The target was a DUF6664 domain-containing protein from Eubacteriales, possibly a single domain of it, with the sequence: MAKDLSFSTFLDEYDTDFFDYLSKTSTACHSETRYKELTEKIKTLYEQYPNVRKVLDVDRPCELSAEECTALSEVLKCKNEIANLELKEVYFKGCIDCVSYLKKLSIL

The starting binder was a nanobody (VHH) of 116 residues: QLQLVESGGGLVQAGGSLRLSCTASGSTGDAGWFRQGPGKEREFVAYIYSANGSTYYADSVKGRFTISRDNAKNTLYLQMNSLKSEDTAVYYCAADLSSFLQKTVWGKGTRVTVSS

In silico complex, binder last:
């Protein structure tokens, strides 16, 4: 794959790294009750099952009990739901930015 | 790109104190400190959640270390008290950009040596 296949996103004109834009936009969900509930649940699971955090933080084989595997699954489910909350924010921000971008290009 | 720069490491006597800083080039979400001792794997030290500011510590540092942040300065702190030789490590700050990106940004690390 040649470097010429890379292309500018609409963010390049706003002097913003694309991943920084996505990360900043996603923080809008941090005030939501559900986000706080999910974050607290993950914290509680890590406190009760430290090996679950260790397995996620360290790229090494680790034996987990059935109970610890269940806790790991719950942490991953919480992280996936958080990701969905973040994606919703990014989607609607993209819709809003698209209007401004089309106005800038004189299409609207 | 988001960049993290640690500072404040050095040589300290056992029982002493040291404060580490991590300055980010922009806003971060959840963030924390990890460390890697000589010949050891990287391990979790402390974490701070952006939503409510709640903190979480590894058992080995509870009561001795305190994580905090100054959002106006984009700076994360680790106050380390009652240092032990076991605390000798390279300390890294880390920031999670978002859950859907599954991307963590790491600093270069700052070395802490605790002598007897």
């Amino acid at each position: 794959m040649a470097k010429d296949l890379s292309f500018s996103t609409f963010l390049d004109e706003y002097d913003t790294d694309f991943f920084d834009y996505l990360s900043k936009t996603s923080t809008a969900c941090h005030s939501e009750t559900r986000y706080k509930e999910l974050t607290e649940k993950i914290k509680t699971l890590y406190e009760q099952y430290p090996n679950v955090r260790k397995v996620l933080d360290v790229d090494r084989p680790c034996e987990l009990s059935a109970e610890e595997c269940t806790a790991l699954s719950e942490v991953l489910k919480c992280k996936n739901e958080i990701a969905n909350l973040e994606l919703k924010e990014v989607y609607f921000k993209g819709c809003i930015d698209c209007v401004s971008y089309l106005k800038k290009l004189s299409i609207l | 790109q988001l960049q993290l720069v640690e500072s404040g490491g050095g040589l300290v006597q056992a029982g002493g104190s040291l404060r580490l800083s991590c300055t980010a080039s922009g806003s971060t979400g959840d963030a924390g400190w990890f460390r890697q001792g000589p010949g050891k794997e990287r391990e979790f030290v402390a974490y701070i959640y952006s939503a409510n500011g709640s903190t979480y510590y590894a058992d080995s540092v509870k009561g001795r270390f305190t994580i905090s942040r100054d959002n106006a300065k984009n700076t994360l702190y680790l106050q380390m008290n009652s240092l032990k030789s076991e605390d000798t490590a390279v300390y890294y700050c880390a920031a999670d950009l978002s859950s859907f990106l599954q991307k963590t940004v790491w600093g270069k690390g700052t070395r802490v040596t605790v002598s007897s």

Residues are numbered sequentially along each chain, not by an antibody scheme. The site lay mostly on the target's helices. In the starting design, binder residues L97 to L101 lay across a largely nonpolar surface that included target F19, L22, I82, A83, L87 and V90, and their backbone formed hydrogen bonds to target S23 and E86. Binder residues Y49 to Y56 met a more polar stretch running from target H30 to R53, while the framework reached target D57 and R60. Every structure described here, and every rise, fall or lack of change in affinity, was estimated by computation rather than measured. Each mutant was made from the best design so far and compared with it.

The first mutant carried Y56->R, and predicted affinity fell sharply. The binder's tyrosine had rested against target Y46, E47 and R53 and hydrogen-bonded to the backbone of Y46. With arginine, the binder could not be placed reliably on the target, so there were no new contacts to interpret. Repulsion from target R53 was one possible cause.

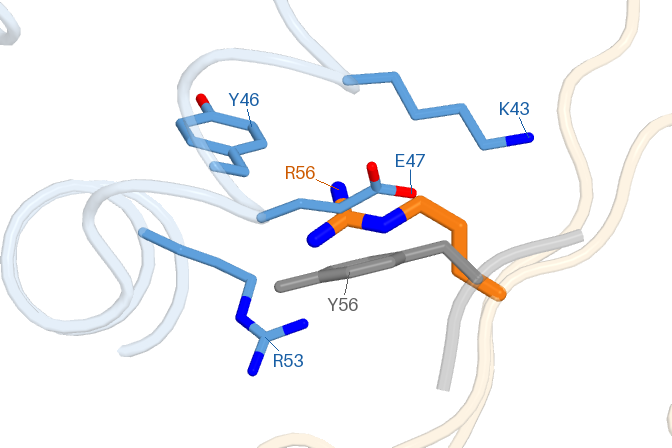
The Y56->R change, with the old side chain in gray, the new one in orange, and target K43, Y46, E47 and R53 in blue. In every panel, a dashed line is a polar contact in that particular model; only those that persist from model to model count as bonds in the text.

With N52->T, predicted affinity increased. The asparagine had only grazed target E40, whereas threonine sat against K36 and E40 and hydrogen-bonded to the glutamate. Binder S54 also gained a hydrogen bond to E40 and binder F100 reached target S26, although binder L2 lost its backbone bond to target D20. Threonine carries a hydroxyl and a methyl group close to the backbone, which probably let it bond and pack in the same small space. The change was kept.

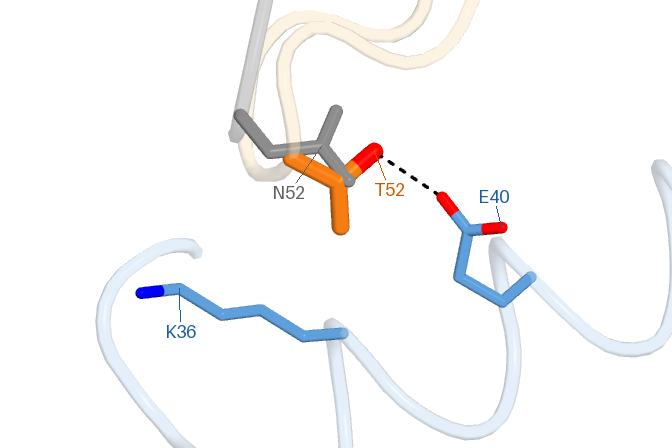
The N52->T change beside target K36 and E40.

The change S99->V left predicted affinity about the same. Valine retained the backbone hydrogen bond to target E86 and the contact with I82, but touched K79 in place of A83. Elsewhere, binder D30 gained a hydrogen bond to target Y35, while binder F100 lost contact with target L22, S26 and V90. These gains and losses may have cancelled, and the serine stayed.

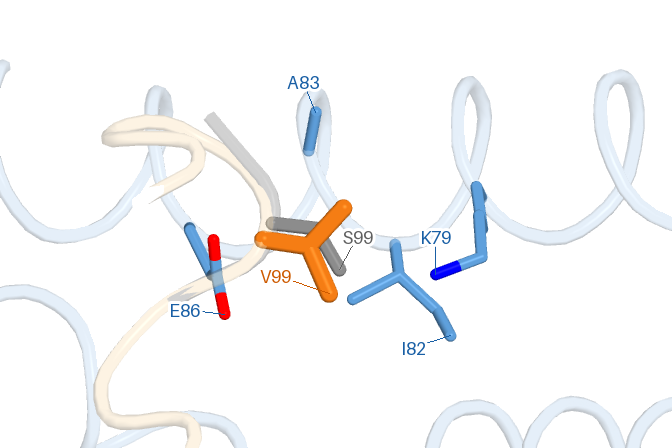
The S99->V change with target K79, I82, A83 and E86.

Next came S98->A, for which predicted affinity rose. The serine had made only glancing contact with target S26 and E86; alanine settled against S23 and formed a backbone hydrogen bond to it. New hydrogen bonds also joined binder Q1, L2 and S99 to target D17, D20 and K79, respectively, though binder F100 left target S26 and binder L101 left target L22. Removing a hydroxyl with no good partner may have let the loop seat more closely. A98 was carried forward alongside T52.

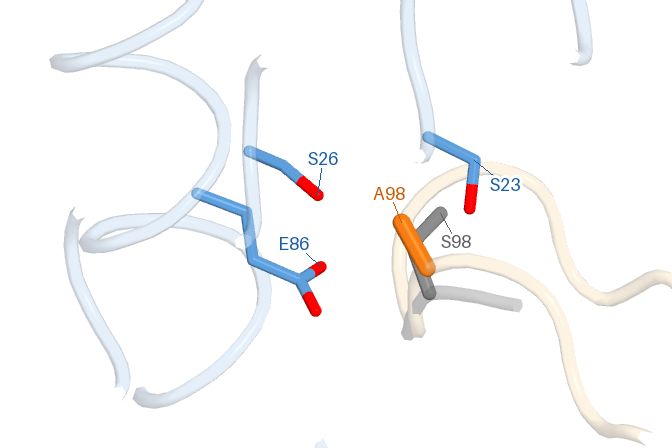
The S98->A change with target S23, S26 and E86.

The S99->R mutant showed a decrease in predicted affinity. Arginine preserved the contacts with target I82, A83 and E86, but gave up the serine's hydrogen bond to the backbone of K79 and lay against that lysine instead. Bringing positive charges together was a likely cost, and the change was dropped.

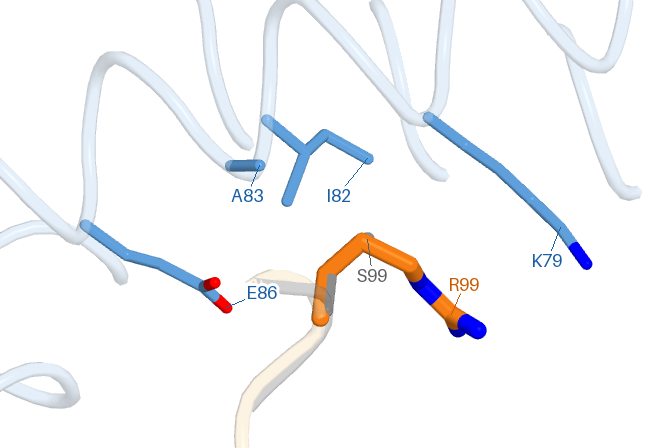
The S99->R change among target K79, I82, A83 and E86.

After Y56->D, predicted affinity was essentially unchanged. The tyrosine's packing against target K43, Y46, E47 and R53 and its bond to the Y46 backbone gave way to a salt bridge with R53, at the price of a like charge near E47. Binder Y49 gained a hydrogen bond to target R53, while binder Y47 lost contact with it. The salt bridge may have compensated for the missing ring, and the contrast with arginine suggested that this position tolerated negative charge better than positive. Y56 was retained.

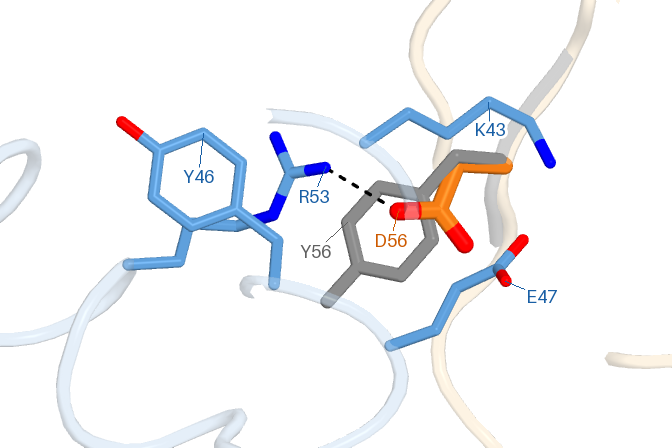
The Y56->D change with target K43, Y46, E47 and R53.

Introducing A51->D caused a large fall in predicted affinity. Alanine had been tucked against target H30 and Y35, and aspartate kept only H30. Neighbouring binder T52 lost its packing against target K36 and its hydrogen bond to E40, and binder Q1 lost its bond to target D17. A carboxylate is costly to strip of water, and here it appeared to unsettle the loop as well.

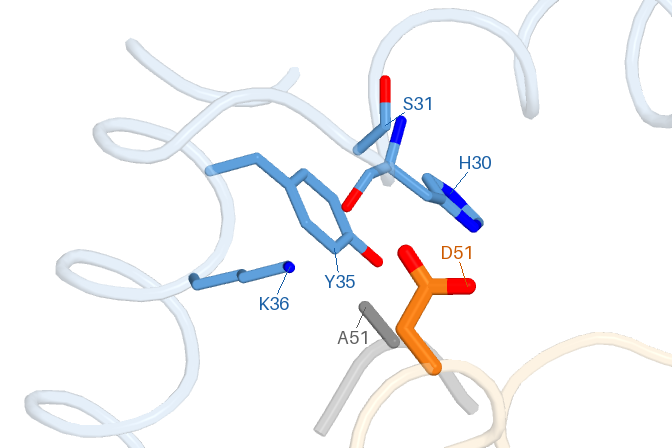
The A51->D change with target H30, S31, Y35 and K36.

One mutant combined Y49->F with S99->T, and predicted affinity increased. Phenylalanine lay against target T39 and K43 just as tyrosine had. Threonine gave up the serine's contact with target A83 and its bond to the K79 backbone, but packed against K79 and I82 and added a side-chain hydrogen bond to E86 beside the existing backbone one. That new bond was a plausible source of the gain, although this mutant alone could not separate the two changes. Both were carried forward.

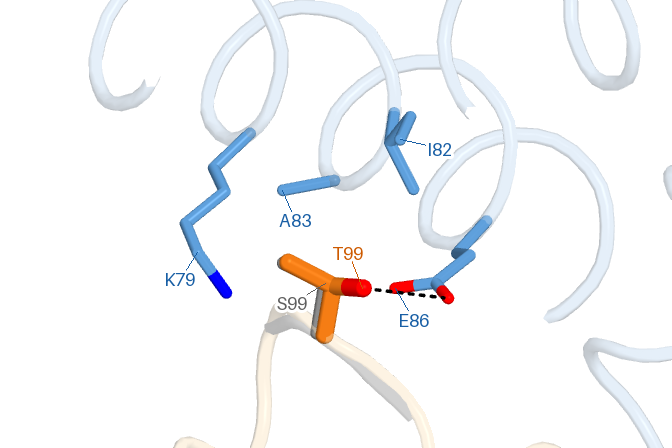
The S99->T change with target K79, I82, A83 and E86.

When A98->S was paired with T99->A, predicted affinity fell. Serine 98 lost the backbone hydrogen bond to target S23 and merely brushed the surface. Alanine 99 touched target I82 and A83 and kept the backbone bond to E86, but had no hydroxyl to offer the glutamate and no longer reached K79. Either change could have been responsible, and neither was kept.

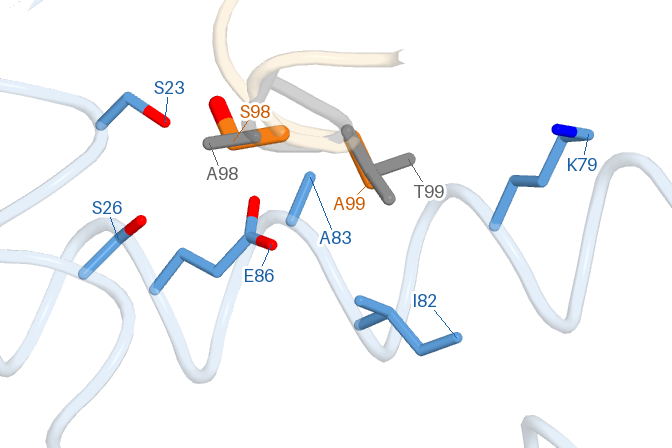
The A98->S and T99->A changes with target S23, S26, K79, I82, A83 and E86.

With A51->Q, predicted affinity decreased steeply. Glutamine still touched target H30 but exchanged Y35 for K36. Since a neutral side chain fared as poorly as aspartate, charge alone could not explain the sensitivity of this position. Both replacements were larger and more polar than alanine and both lost Y35, suggesting that the methyl group's fit against that ring mattered.

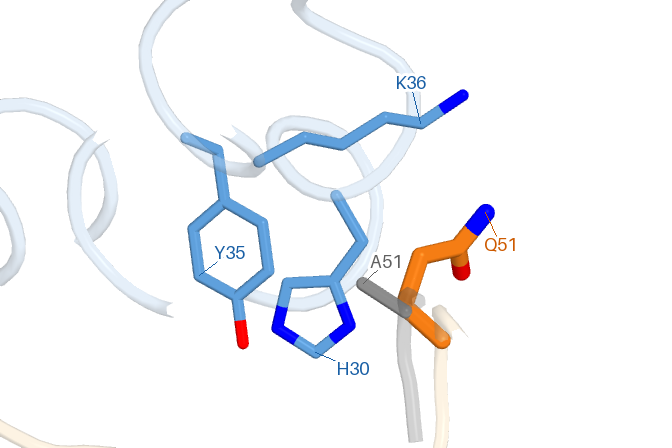
The A51->Q change beside target H30, Y35 and K36.

The double change A98->S and T99->S led to a decrease in predicted affinity. Serine 98 again lost its hold on target S23. Serine 99 lay against target I82 and A83 and, despite having a hydroxyl, bonded to E86 only through its backbone. Threonine's methyl group may therefore have helped to orient its hydroxyl, though the loss could not be divided between the two positions.

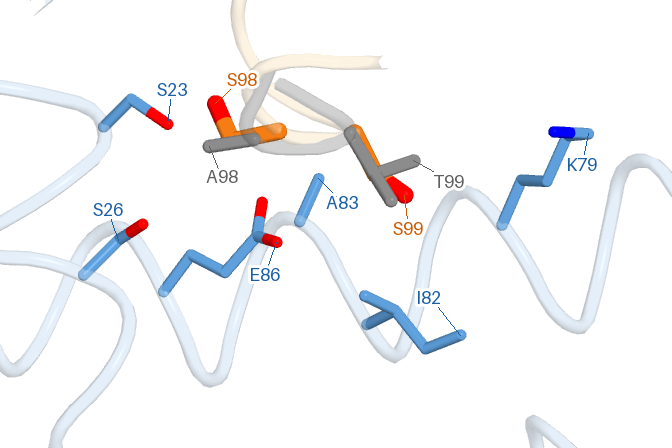
The A98->S and T99->S changes with target S23, S26, K79, I82, A83 and E86.

For F49->Q, predicted affinity fell. Glutamine maintained the contacts with target T39 and K43 and even added a hydrogen bond to the backbone of T39. A flat ring probably covered the threonine's methyl group and the lysine's hydrocarbon stem better than a flexible amide could, so phenylalanine remained.

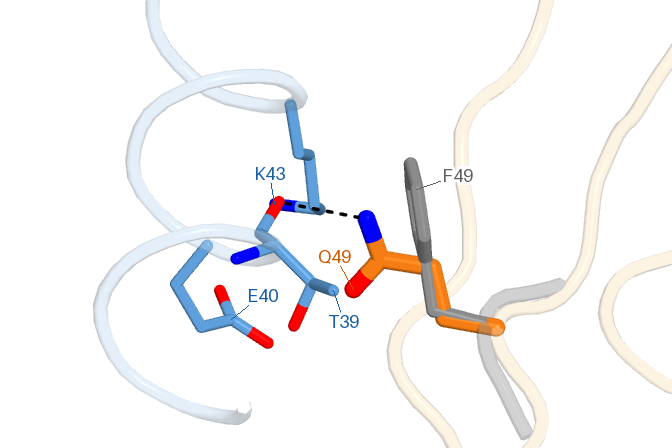
The F49->Q change with target T39, E40 and K43.

The L97->Y change made little difference to predicted affinity. Like leucine, tyrosine rested on target F19 and S23, and it also reached D20 and hydrogen-bonded to it. Such a bond may gain little where water can satisfy the same groups. The larger side chain was tolerated but not adopted.

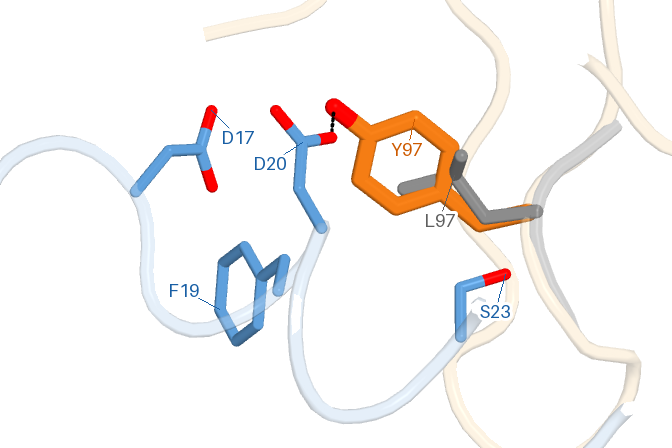
The L97->Y change with target D17, F19, D20 and S23.

T52->Q and S54->R were made together, and predicted affinity decreased. Glutamine 52 kept target K36 but lost both the packing and the hydrogen bond with E40. Arginine 54 replaced the serine's hydrogen bond to E40 with a salt bridge and still lay against target K43. Target H30 gained a hydrogen bond from binder S50 but lost contact with binder A51. The salt bridge apparently did not make up for the close fit of the shorter pair, although neither change was tested alone.

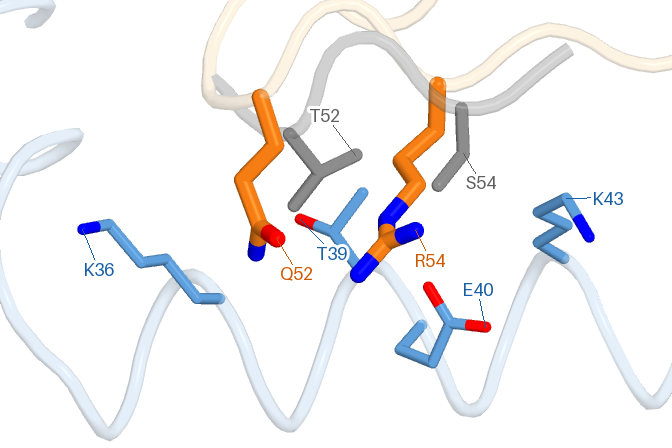
The T52->Q and S54->R changes with target K36, T39, E40 and K43.

In the mutant bearing A51->L and T99->Y, predicted affinity fell. Leucine added target K36 to the contacts with H30 and Y35, and tyrosine spread over target K79, I82, A83 and E86. However, the side-chain hydrogen bond to E86 disappeared, as did the salt bridge from binder E41 to target R60 and the packing of binder T52 against target E40. Extra bulk at either position may have shifted the binder enough to weaken contacts elsewhere.

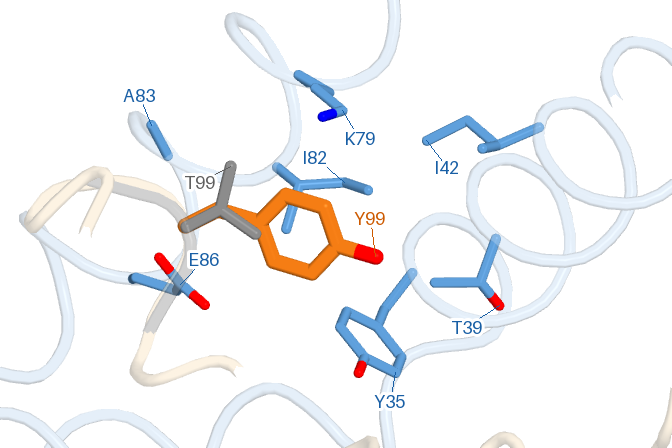
The T99->Y change with nearby target residues, including K79, I82, A83 and E86.

The reversion T52->N decreased predicted affinity. Asparagine did hydrogen-bond to target E40 in this setting, but it did not pack against K36 or E40. Binder S54 lost its own bond to E40, and binder A51 parted from target H30. This supported the view that threonine contributed through its shape and by positioning its neighbours, as well as through its hydroxyl.

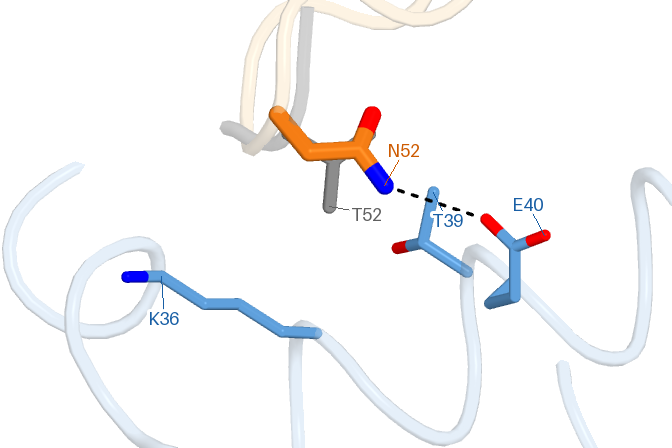
The T52->N change with target K36, T39 and E40.

With L97->K, predicted affinity fell. Lysine formed a salt bridge with target D20 but gave up the leucine's contacts with F19 and S23. Tyrosine had reached D20 while keeping those contacts and had been tolerated, so the lost packing was the likelier explanation.

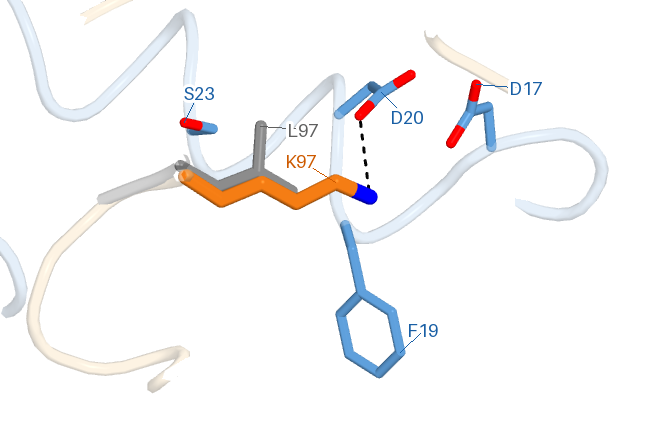
The L97->K change with target D17, F19, D20 and S23.

The reversion F49->Y left predicted affinity roughly level, and phenylalanine was retained. Both rings lay against target T39 and K43, so the hydroxyl seemed to matter little. Because this mutant still carried T99, it also indicated that the earlier gain from Y49->F with S99->T had come mainly from the threonine.

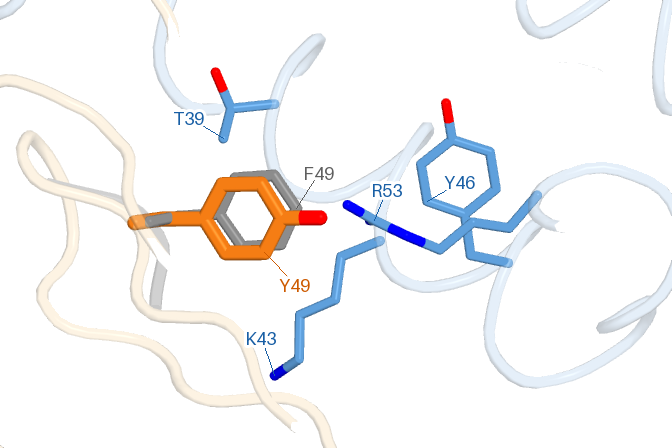
The F49->Y change with target T39, K43, Y46 and R53.

The best design overall carried Y49->F, N52->T, S98->A and S99->T. Its predicted affinity was far higher than that of the starting nanobody, and its interface was modelled with confidence. Its sequence was: QLQLVESGGGLVQAGGSLRLSCTASGSTGDAGWFRQGPGKEREFVAYIFSATGSTYYADSVKGRFTISRDNAKNTLYLQMNSLKSEDTAVYYCAADLATFLQKTVWGKGTRVTVSS

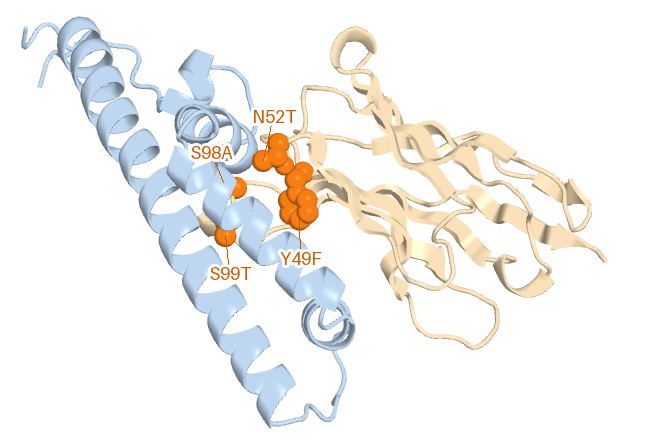
The whole final complex, with the target in pale blue, the binder in pale orange and the side chains that differ from the start as orange spheres.

Taken together, the predictions favored a binder that held this target with two closely fitted loops. In one, position 97 needed a side chain able to cover target F19 and S23, either leucine or tyrosine, and alanine was preferred to serine at 98, where the backbone bonded to S23. Threonine suited position 99, packing against target K79 and I82 while bonding to E86; valine had offered no gain over serine. Binder F100 and L101 covered the nonpolar surface around target L22, and framework residues F34, E41, F44 and Y47 met target R53, D57 and R60, but none of these binder positions was varied, so their importance was inferred from contacts alone.

In the other loop, the predictions favored an aromatic ring at 49 over target T39 and K43, alanine at 51 against H30 and Y35, and the short hydroxyl-bearing pair of threonine 52 and serine 54 at target E40. Position 56 accepted either tyrosine or an aspartate paired with target R53. The changes most strongly disfavored were arginine at 56 and larger polar residues at 51, followed by such changes as positive charge at 97 or 99 and loss of the ring at 49. Across the site, a new hydrogen bond or salt bridge did not raise predicted affinity when it came at the expense of a side chain that already fitted closely.